# Mutating an antibody against the RimO TRAM domain

The starting design is an antibody Fv modelled against the TRAM domain of RimO, the ribosomal protein uS12 methylthiotransferase of Pseudomonas fluorescens. Every structure and binding verdict here comes from computation, not experiment.

Target: QLRIGREIEVLVDEVDEQGAVGRCFFDAPEIDGNVFIDNGSNLKPGDKVWCKVTDADEYDLWAEQI

Starting design: VH: QVQLVQSGAEVKKPGSSVKVSCKASGGSISSSRISWVRQAPGQGLEWMGWIKRLYGTINYAQKFQGRVIITADESSNTAYMELNSLKSEDTAVYYCAKLSPRRDEEDPGHTIYSLDIWGQGTMVTVSS VL: DIVLTQTPLSLPVSLGDQASISCRSSQSLPEKIAKELRHWYLQKPGQSPKLLIYKGSTRASGVPDRFSGSGSGTDFTLKISRVEAEDLGVYFCSQLNLRLRLTFGAGTKLELK

Modelled complex:
């Protein structure tokens, strides 16, 4: 799948000093892992944010806030 | 099963550079993160960085930023680590290791990230 | 970057002893993924490191059940219920951050008294 550079909406699950982890907000069965948000420490659980995918593997995505 | 085989030991002078190779067999390196870790004699493990060739993503440890260049060549299925401006403190064994995700069989919603496959190590000695 | 403080640095034992090694992270990780990013490695003399315990508590293939791992918050622990000669070597804790940047503890040398 073409994932790098894609813009996705992420539902934030948890936040700490290093960033945030969430999941893709829209109903996309092919994305069933975590989305890790770089510098997402300003976010709160439950936030919905648009992100741009910067890295991926078989299960998870890495992204940054737009 | 993937195996990682590294280039042979090297002796270098201060100020020079070294380029260590890490050839994989039994699977492609382009979709994996190949990590480099070094160990000075009698010391602990020190992560240097990794590359994921498929997406061109690279991550360097802060200590080595500006001195290390990590690359990979898909056609030869080989990763490389080049360390520039060598000092005696860079004398160490340099390992490549594969950082791959896998689903946890007991908990399919979780992904495990670990260095489960290591090369044999390459001794680099920096001396006058 | 994350700093791992591993204690003790040297652990002299007699065969058959229990051994306990602690690791403390300078930074927390999100709770849902913290276990998946914390591991233990064993390096026997003259060998490359090998994965011993992954996701905090699960033994890698071929690791005897006398090895166990646990953790809570920023602290995680490796225990050996009865040390055998084949267990001697240097143990390293590790943690990845959310960008998969690795940190290792300084190592604990498990050695005979």
């Amino acid at each position: 799948q073409l994932r790098i550079g894609r813009e996705i909406e992420v539902l934030v699950d948890e936040v700490d000093e290093q960033g945030a982890v969430g999941r893709c907000f829209f109903d996309a069965p092919e994305i069933d892992g975590n989305v890790f948000i770089d510098n997402g420490s300003n976010l709160k659980p439950g936030d919905k944010v648009w992100c741009k995918v910067t890295d991926a593997d078989e299960y998870d995505l890495w992204a940054e806030q737009i | 099963q993937v195996q990682l085989v590294q280039s042979g030991a090297e002796v270098k002078k201060p100020g020079s550079s070294v380029k260590v190779s890490c050839k994989a067999s039994g699977g492609s390196i382009s979709s994996s993160r190949i990590s480099w870790v070094r160990q000075a004699p009698g010391q602990g493990l020190e992560w240097m960085g990794w590359i994921k060739r498929l997406y061109g993503t690279i991550n360097y440890a802060q200590k080595f930023q500006g001195r290390v260049i990590i690359t990979a060549d898909e056609s030869s299925n080989t990763a490389y680590m080049e360390l520039n401006s060598l000092k005696s403190e860079d004398t160490a064994v340099y390992y490549c290791a594969k950082l791959s995700p896998r689903r946890d069989e007991e908990d399919p919603g979780h992904t495990i990230y670990s260095l489960d496959i290591w090369g044999q190590g390459t001794m680099v000695t920096v001396s006058s | 970057d994350i700093v791992l403080t591993q204690t003790p640095l040297s652990l002299p034992v007699s065969l058959g002893d229990q051994a306990s090694i602690s690791c403390r992270s300078s930074q927390s990780l999100p709770e849902k993924i913290a276990k998946e990013l914390r591991h233990w490695y064993l390096q026997k003399p003259g060998q490359s490191p090998k994965l011993l315990i992954y996701k905090g508590s699960t033994r890698a293939s071929g690791v005897p059940d006398r090895f166990s791992g646990s953790g809570s918050g920023t602290d995680f622990t490796l225990k050996i219920s009865r040390v055998e000669a084949e267990d001697l070597g240097v143990y390293f804790c590790s943690q990845l951050n959310l960008r998969l940047r690795l940190t290792f503890g300084a190592g604990t040398k498990l050695e005979l008294k």

Numbering is sequential along each chain. The heavy chain covers the target's acidic Asp55, Asp57 and Asp60 and aromatic Tyr59 and Trp62. The light chain lies across target Asp13 to Val21 and reaches Phe36, Asp38 and Trp62. Each design builds on the reference, the best so far.

## Leucine in place of heavy-chain Tyr55, lysine in place of heavy-chain Thr111

Problem: Would these mutations leave binding unaffected?

Solution: No, predicted binding drops sharply. In the reference, Tyr55 rests against target Ile4 and Ala56, and Thr111 against target Tyr59. The mutant cannot be placed reliably, so contacts offer no explanation.

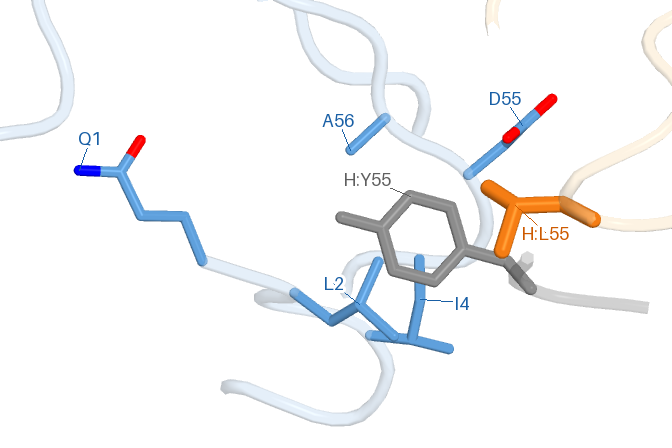
Leucine in place of heavy-chain Tyr55 near target Ile4 and Ala56, with the old side chain gray, the new orange and the target blue. The close-ups each come from a single predicted structure, whose polar contacts are dashed; some don't hold up in repeat predictions, and the text doesn't count them.

## Proline in place of heavy-chain Arg103, tyrosine in place of light-chain Leu98

Problem: Does this pair make a better or a worse binder?

Solution: A better one, as modelled, and it becomes the reference. Proline gives up a salt bridge to target Asp32 but still touches Tyr59. The tyrosine keeps leucine's contacts with target Gln18 and Phe36, reaches Val21 and hydrogen-bonds to Asp16. These gains may outweigh the losses, which include light-chain Lys32's bridge to target Asp13.

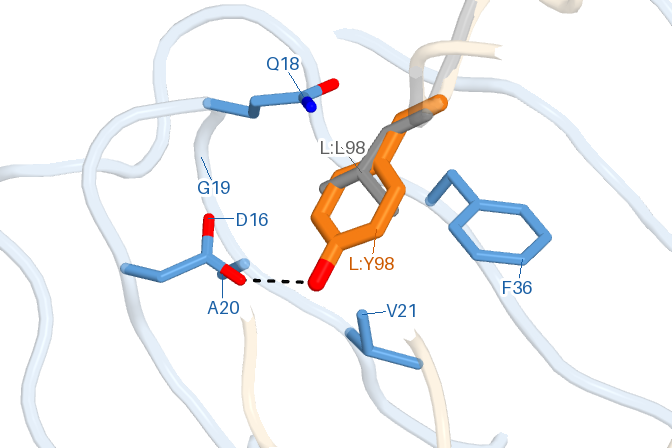
Tyrosine in place of light-chain Leu98, near target Asp16, Gln18 and Phe36.

## Arginine in place of light-chain Tyr98, valine in place of light-chain Leu100

Problem: Is this an upgrade over the reference?

Solution: No, it is a large predicted downgrade, with no dependable structure. Tyr98 lies against target Val21 and Phe36, and Leu100 against target Trp62. A charge and a shorter side chain may suit this nonpolar surface poorly.

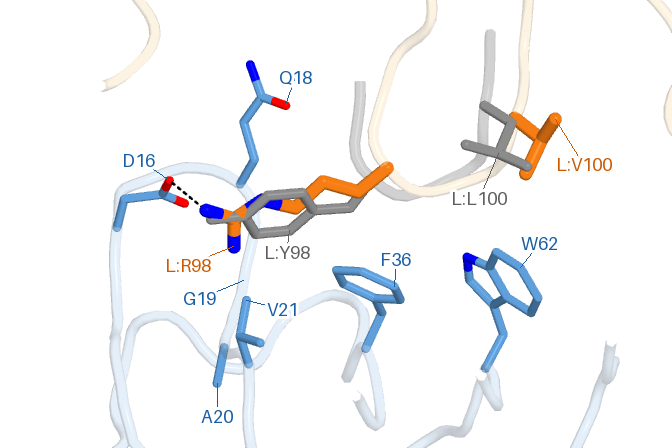
Arginine and valine in place of light-chain Tyr98 and Leu100, near target Phe36 and Trp62.

## Arginine in place of heavy-chain Ser30, tyrosine in place of heavy-chain Gly109, isoleucine in place of light-chain Glu36

Problem: Would I regret ordering this design?

Solution: Probably; computed binding gets worse. Position 109 trades a backbone hydrogen bond to target Arg23 for packing against Asp32, perhaps a poor exchange. Position 30 makes no lasting contact either way, and the isoleucine only grazes target Asn34.

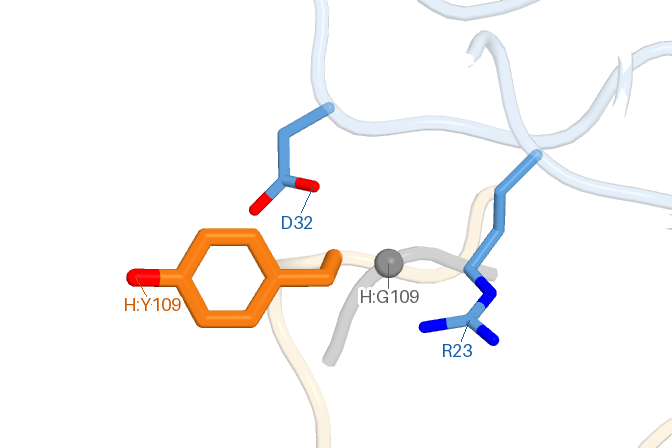
Tyrosine in place of heavy-chain Gly109, near target Arg23 and Asp32.

## Arginine in place of heavy-chain Tyr113, methionine in place of light-chain Leu100

Problem: If I drop this design, do I miss a better binder?

Solution: No, binding is expected to decline. Arginine turns tyrosine's hydrogen bonds with target Asp57 and Asp60 into salt bridges, while methionine, like leucine, touches Trp62. The contacts do not explain the decline: complementary charge is no guarantee.

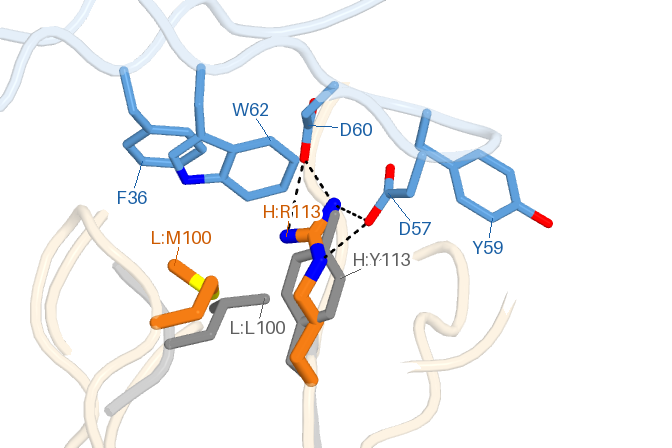
Arginine in place of heavy-chain Tyr113 and methionine in place of light-chain Leu100, near target Asp57, Asp60 and Trp62.

## Leucine in place of heavy-chain Lys52, glutamine in place of heavy-chain His110

Problem: Does this variant bind more tightly than the reference?

Solution: Yes, it is predicted to, and both mutations carry forward. Leucine loses lysine's hydrogen bond to the target Ala56 backbone. Glutamine hydrogen-bonds to target Asn34, which histidine only brushes, and light-chain Ile33 gains contact with target Phe36. Pairing two amides plausibly helps, though neither mutation is tested alone.

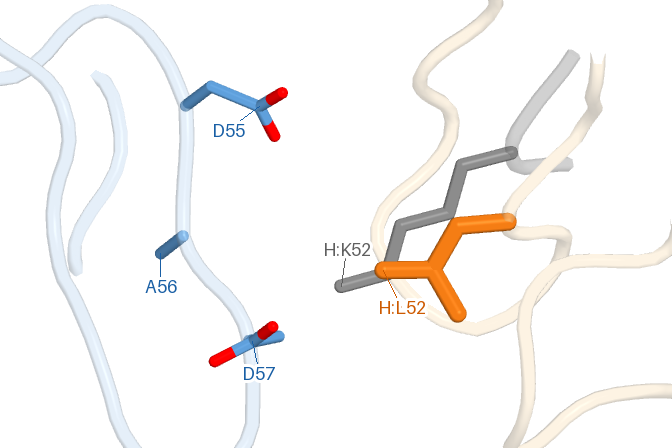
Leucine in place of heavy-chain Lys52, near target Asp55, Ala56 and Asp57.

## Asparagines in place of heavy-chain Tyr55 and Pro101, leucine in place of light-chain Tyr98

Problem: Is it true that these mutations leave binding unchanged?

Solution: No, predicted binding rises, making this the reference. Where tyrosine and proline only pack, Asn55 hydrogen-bonds to target Asp55 and the Ala56 backbone, and Asn101 to target Asp57. Small amide donors seem to suit this acidic stretch. The restored Leu98 loses the bond to target Asp16 but still covers Phe36.

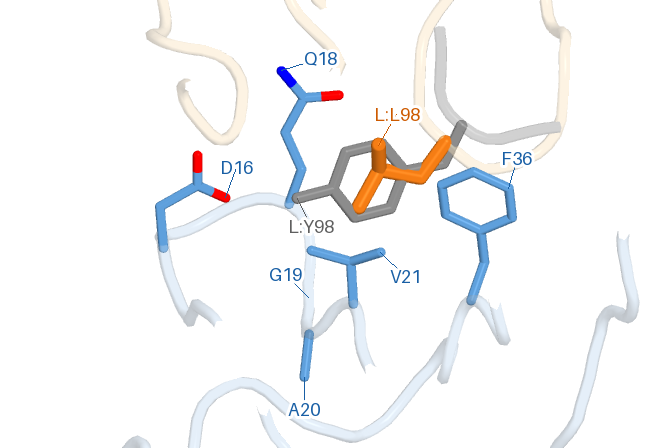
Leucine in place of light-chain Tyr98, near target Asp16, Gln18 and Phe36.

## Arginine in place of heavy-chain Asn101, isoleucine in place of light-chain Arg99

Problem: Would you judge this a better or a worse binder?

Solution: Far worse, by prediction. Arg101 swaps a hydrogen bond to target Asp57 for a salt bridge to Asp60. Uncharged Ile99 loses the bridge to target Asp38 and lies against Gln18, Gly19 and Trp62. The antibody shifts, and heavy-chain Asn55 loses both hydrogen bonds.

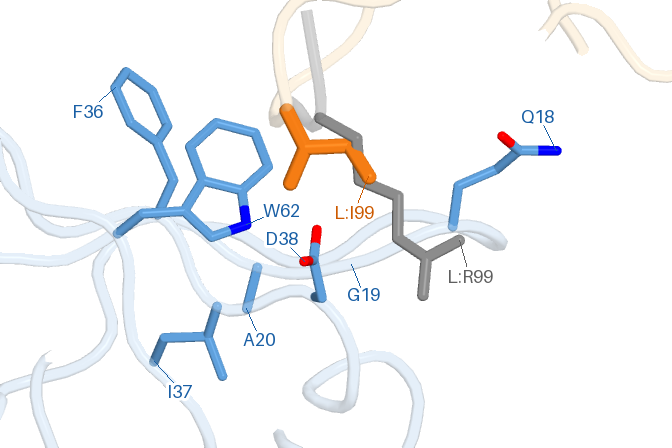
Isoleucine in place of light-chain Arg99, near target Asp38 and Trp62, with the old binder overlaid on the new pose.

## Isoleucine in place of heavy-chain Trp50, methionine in place of light-chain Leu98

Problem: Does this pair upgrade the reference?

Solution: No, it is a steep computed downgrade. The antibody moves, and position 98 leaves target Phe36 for Asp13 and Glu14. Trp50 only skims target Asp55 and isoleucine makes no stable contact, so the ring may matter by supporting neighbouring loops.

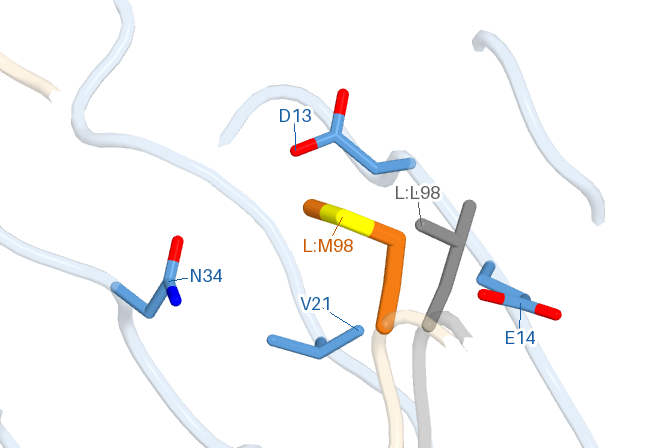
Methionine in place of light-chain Leu98, near target Asp13 and Glu14, with the old binder overlaid on the new pose.

## Tryptophan in place of heavy-chain Tyr113, threonine in place of light-chain Ile33

Problem: Is this an order I would regret?

Solution: Probably; predicted binding is much worse, and no trustworthy structure emerges. Tryptophan lacks the hydroxyl of Tyr113, a residue that bonds to target Asp57 and Asp60. Threonine offers target Phe36 less nonpolar surface than isoleucine. Either could matter.

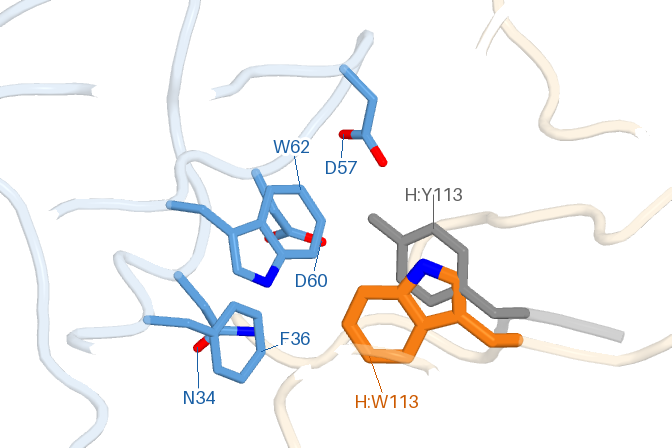
Tryptophan in place of heavy-chain Tyr113, near target Asp57, Asp60 and Trp62.

## Methionine in place of heavy-chain Trp50, phenylalanine in place of heavy-chain Leu52, valine in place of light-chain Ile33

Problem: Would skipping this design mean missing a better binder?

Solution: No, modelled binding falls steeply. Phenylalanine adds packing against target Trp62 and valine keeps Phe36, but methionine finds no steady partner. Heavy-chain Arg33 and Asn55 lose their bonds to target Asp55, as in the other design lacking Trp50, again suggesting a supporting role.

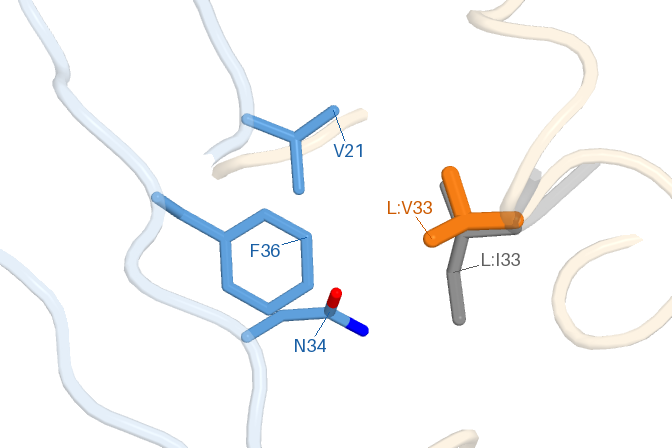
Valine in place of light-chain Ile33, near target Val21, Asn34 and Phe36.

## Phenylalanine, tyrosine and leucine in place of heavy-chain Arg33, Gly109 and Gln110

Problem: Does this variant hold the target more tightly?

Solution: No, predicted binding is far weaker. Phenylalanine preserves packing with target Trp62 but cannot replace arginine's salt bridges to Asp55 and Asp57. Leucine forfeits the hydrogen bond to target Asn34, tyrosine meets Asp32, and the antibody shifts. Lost polar pairing is a likely cause.

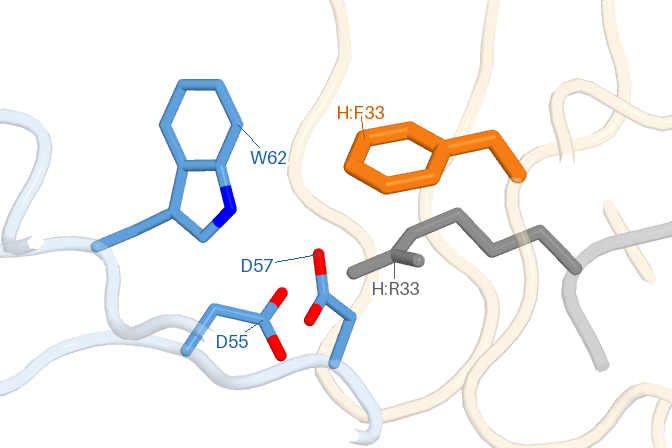
Phenylalanine in place of heavy-chain Arg33, near target Asp55, Asp57 and Trp62.

## Aspartate in place of light-chain Pro30, histidine in place of light-chain Arg99

Problem: Is binding unaffected by this pair?

Solution: No, computed binding drops greatly. Proline fits against target Glu14, Asp16 and Val21, whereas aspartate keeps only Glu14 and probably repels it. Histidine reduces the salt bridge with target Asp38 to a hydrogen bond. Both make the binder more negative against an acidic surface.

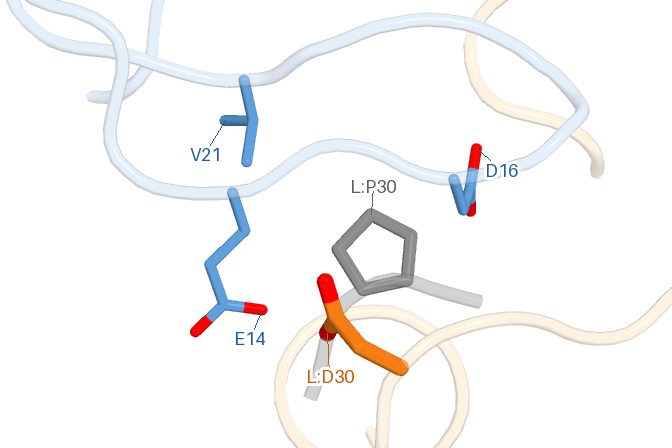
Aspartate in place of light-chain Pro30, near target Glu14, Asp16 and Val21.

## Glutamine in place of heavy-chain Arg33, tryptophan in place of light-chain Lys32

Problem: Is the result a better or a worse binder?

Solution: A much worse one, as modelled. Salt bridges to target Asp55, Asp57 and Asp13 vanish with the two positive charges, which may be why the antibody moves. Glutamine scarcely reaches target Trp62, while the new tryptophan rests against Asp13 and Glu14.

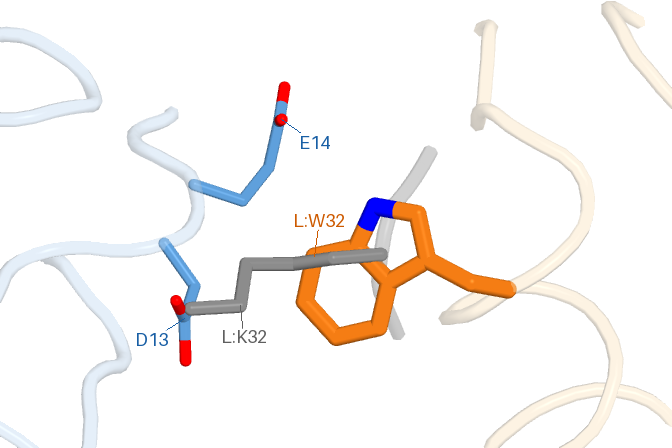
Tryptophan in place of light-chain Lys32, near target Asp13 and Glu14, with the old binder overlaid on the new pose.

## Tryptophan in place of heavy-chain Tyr113, isoleucine in place of light-chain Leu29

Problem: Is this design a step up from the reference?

Solution: No, it is a large predicted step down. Tryptophan touches target Phe36 and Asp60 without tyrosine's hydrogen bonds to Asp57 and Asp60. Position 29 hardly meets the target either way, so suspicion falls on tryptophan, though it is never tested alone.

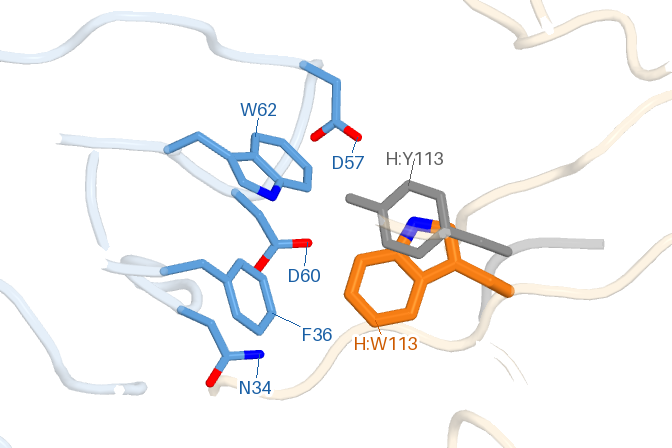
Tryptophan in place of heavy-chain Tyr113, near target Phe36, Asp57 and Asp60.

## What the target wants

The best design, predicted to bind far better than the start, carries heavy-chain Leu52, Asn55, Asn101, Pro103 and Gln110 with the original light chain.

Final design: VH: QVQLVQSGAEVKKPGSSVKVSCKASGGSISSSRISWVRQAPGQGLEWMGWILRLNGTINYAQKFQGRVIITADESSNTAYMELNSLKSEDTAVYYCAKLSNRPDEEDPGQTIYSLDIWGQGTMVTVSS VL: DIVLTQTPLSLPVSLGDQASISCRSSQSLPEKIAKELRHWYLQKPGQSPKLLIYKGSTRASGVPDRFSGSGSGTDFTLKISRVEAEDLGVYFCSQLNLRLRLTFGAGTKLELK

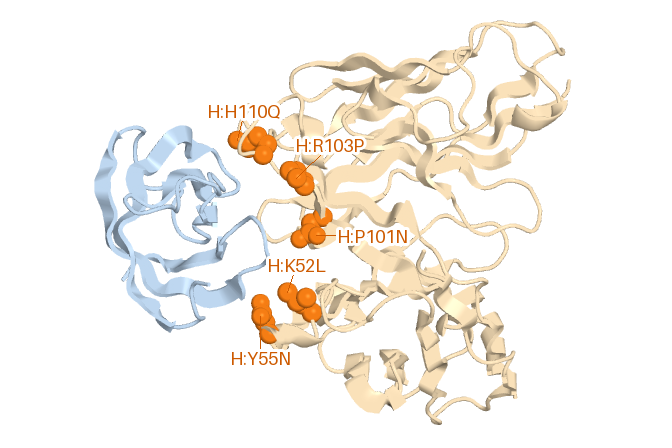
The final complex, with the target pale blue, the binder pale orange and side chains that differ from the start as orange spheres.

Because mutations come in groups, individual roles are inferred. The predictions favor positive charges at heavy-chain Arg33 (facing target Asp55 and Asp57), light-chain Lys32 (Asp13) and light-chain Arg99 (Asp38). They favor neutral hydrogen bonders at heavy-chain Asn55, Asn101, Gln110 and Tyr113, facing target Asp55, Asp57, Asn34 and Asp60. Nonpolar light-chain Ile33, Leu98 and Leu100 cover target Phe36 and Trp62, with tyrosine also accepted at position 98.

They disfavor removing those positive charges, placing an acid beside target Glu14, replacing heavy-chain Trp50 or Tyr113, and adding arginine merely because the target is acidic.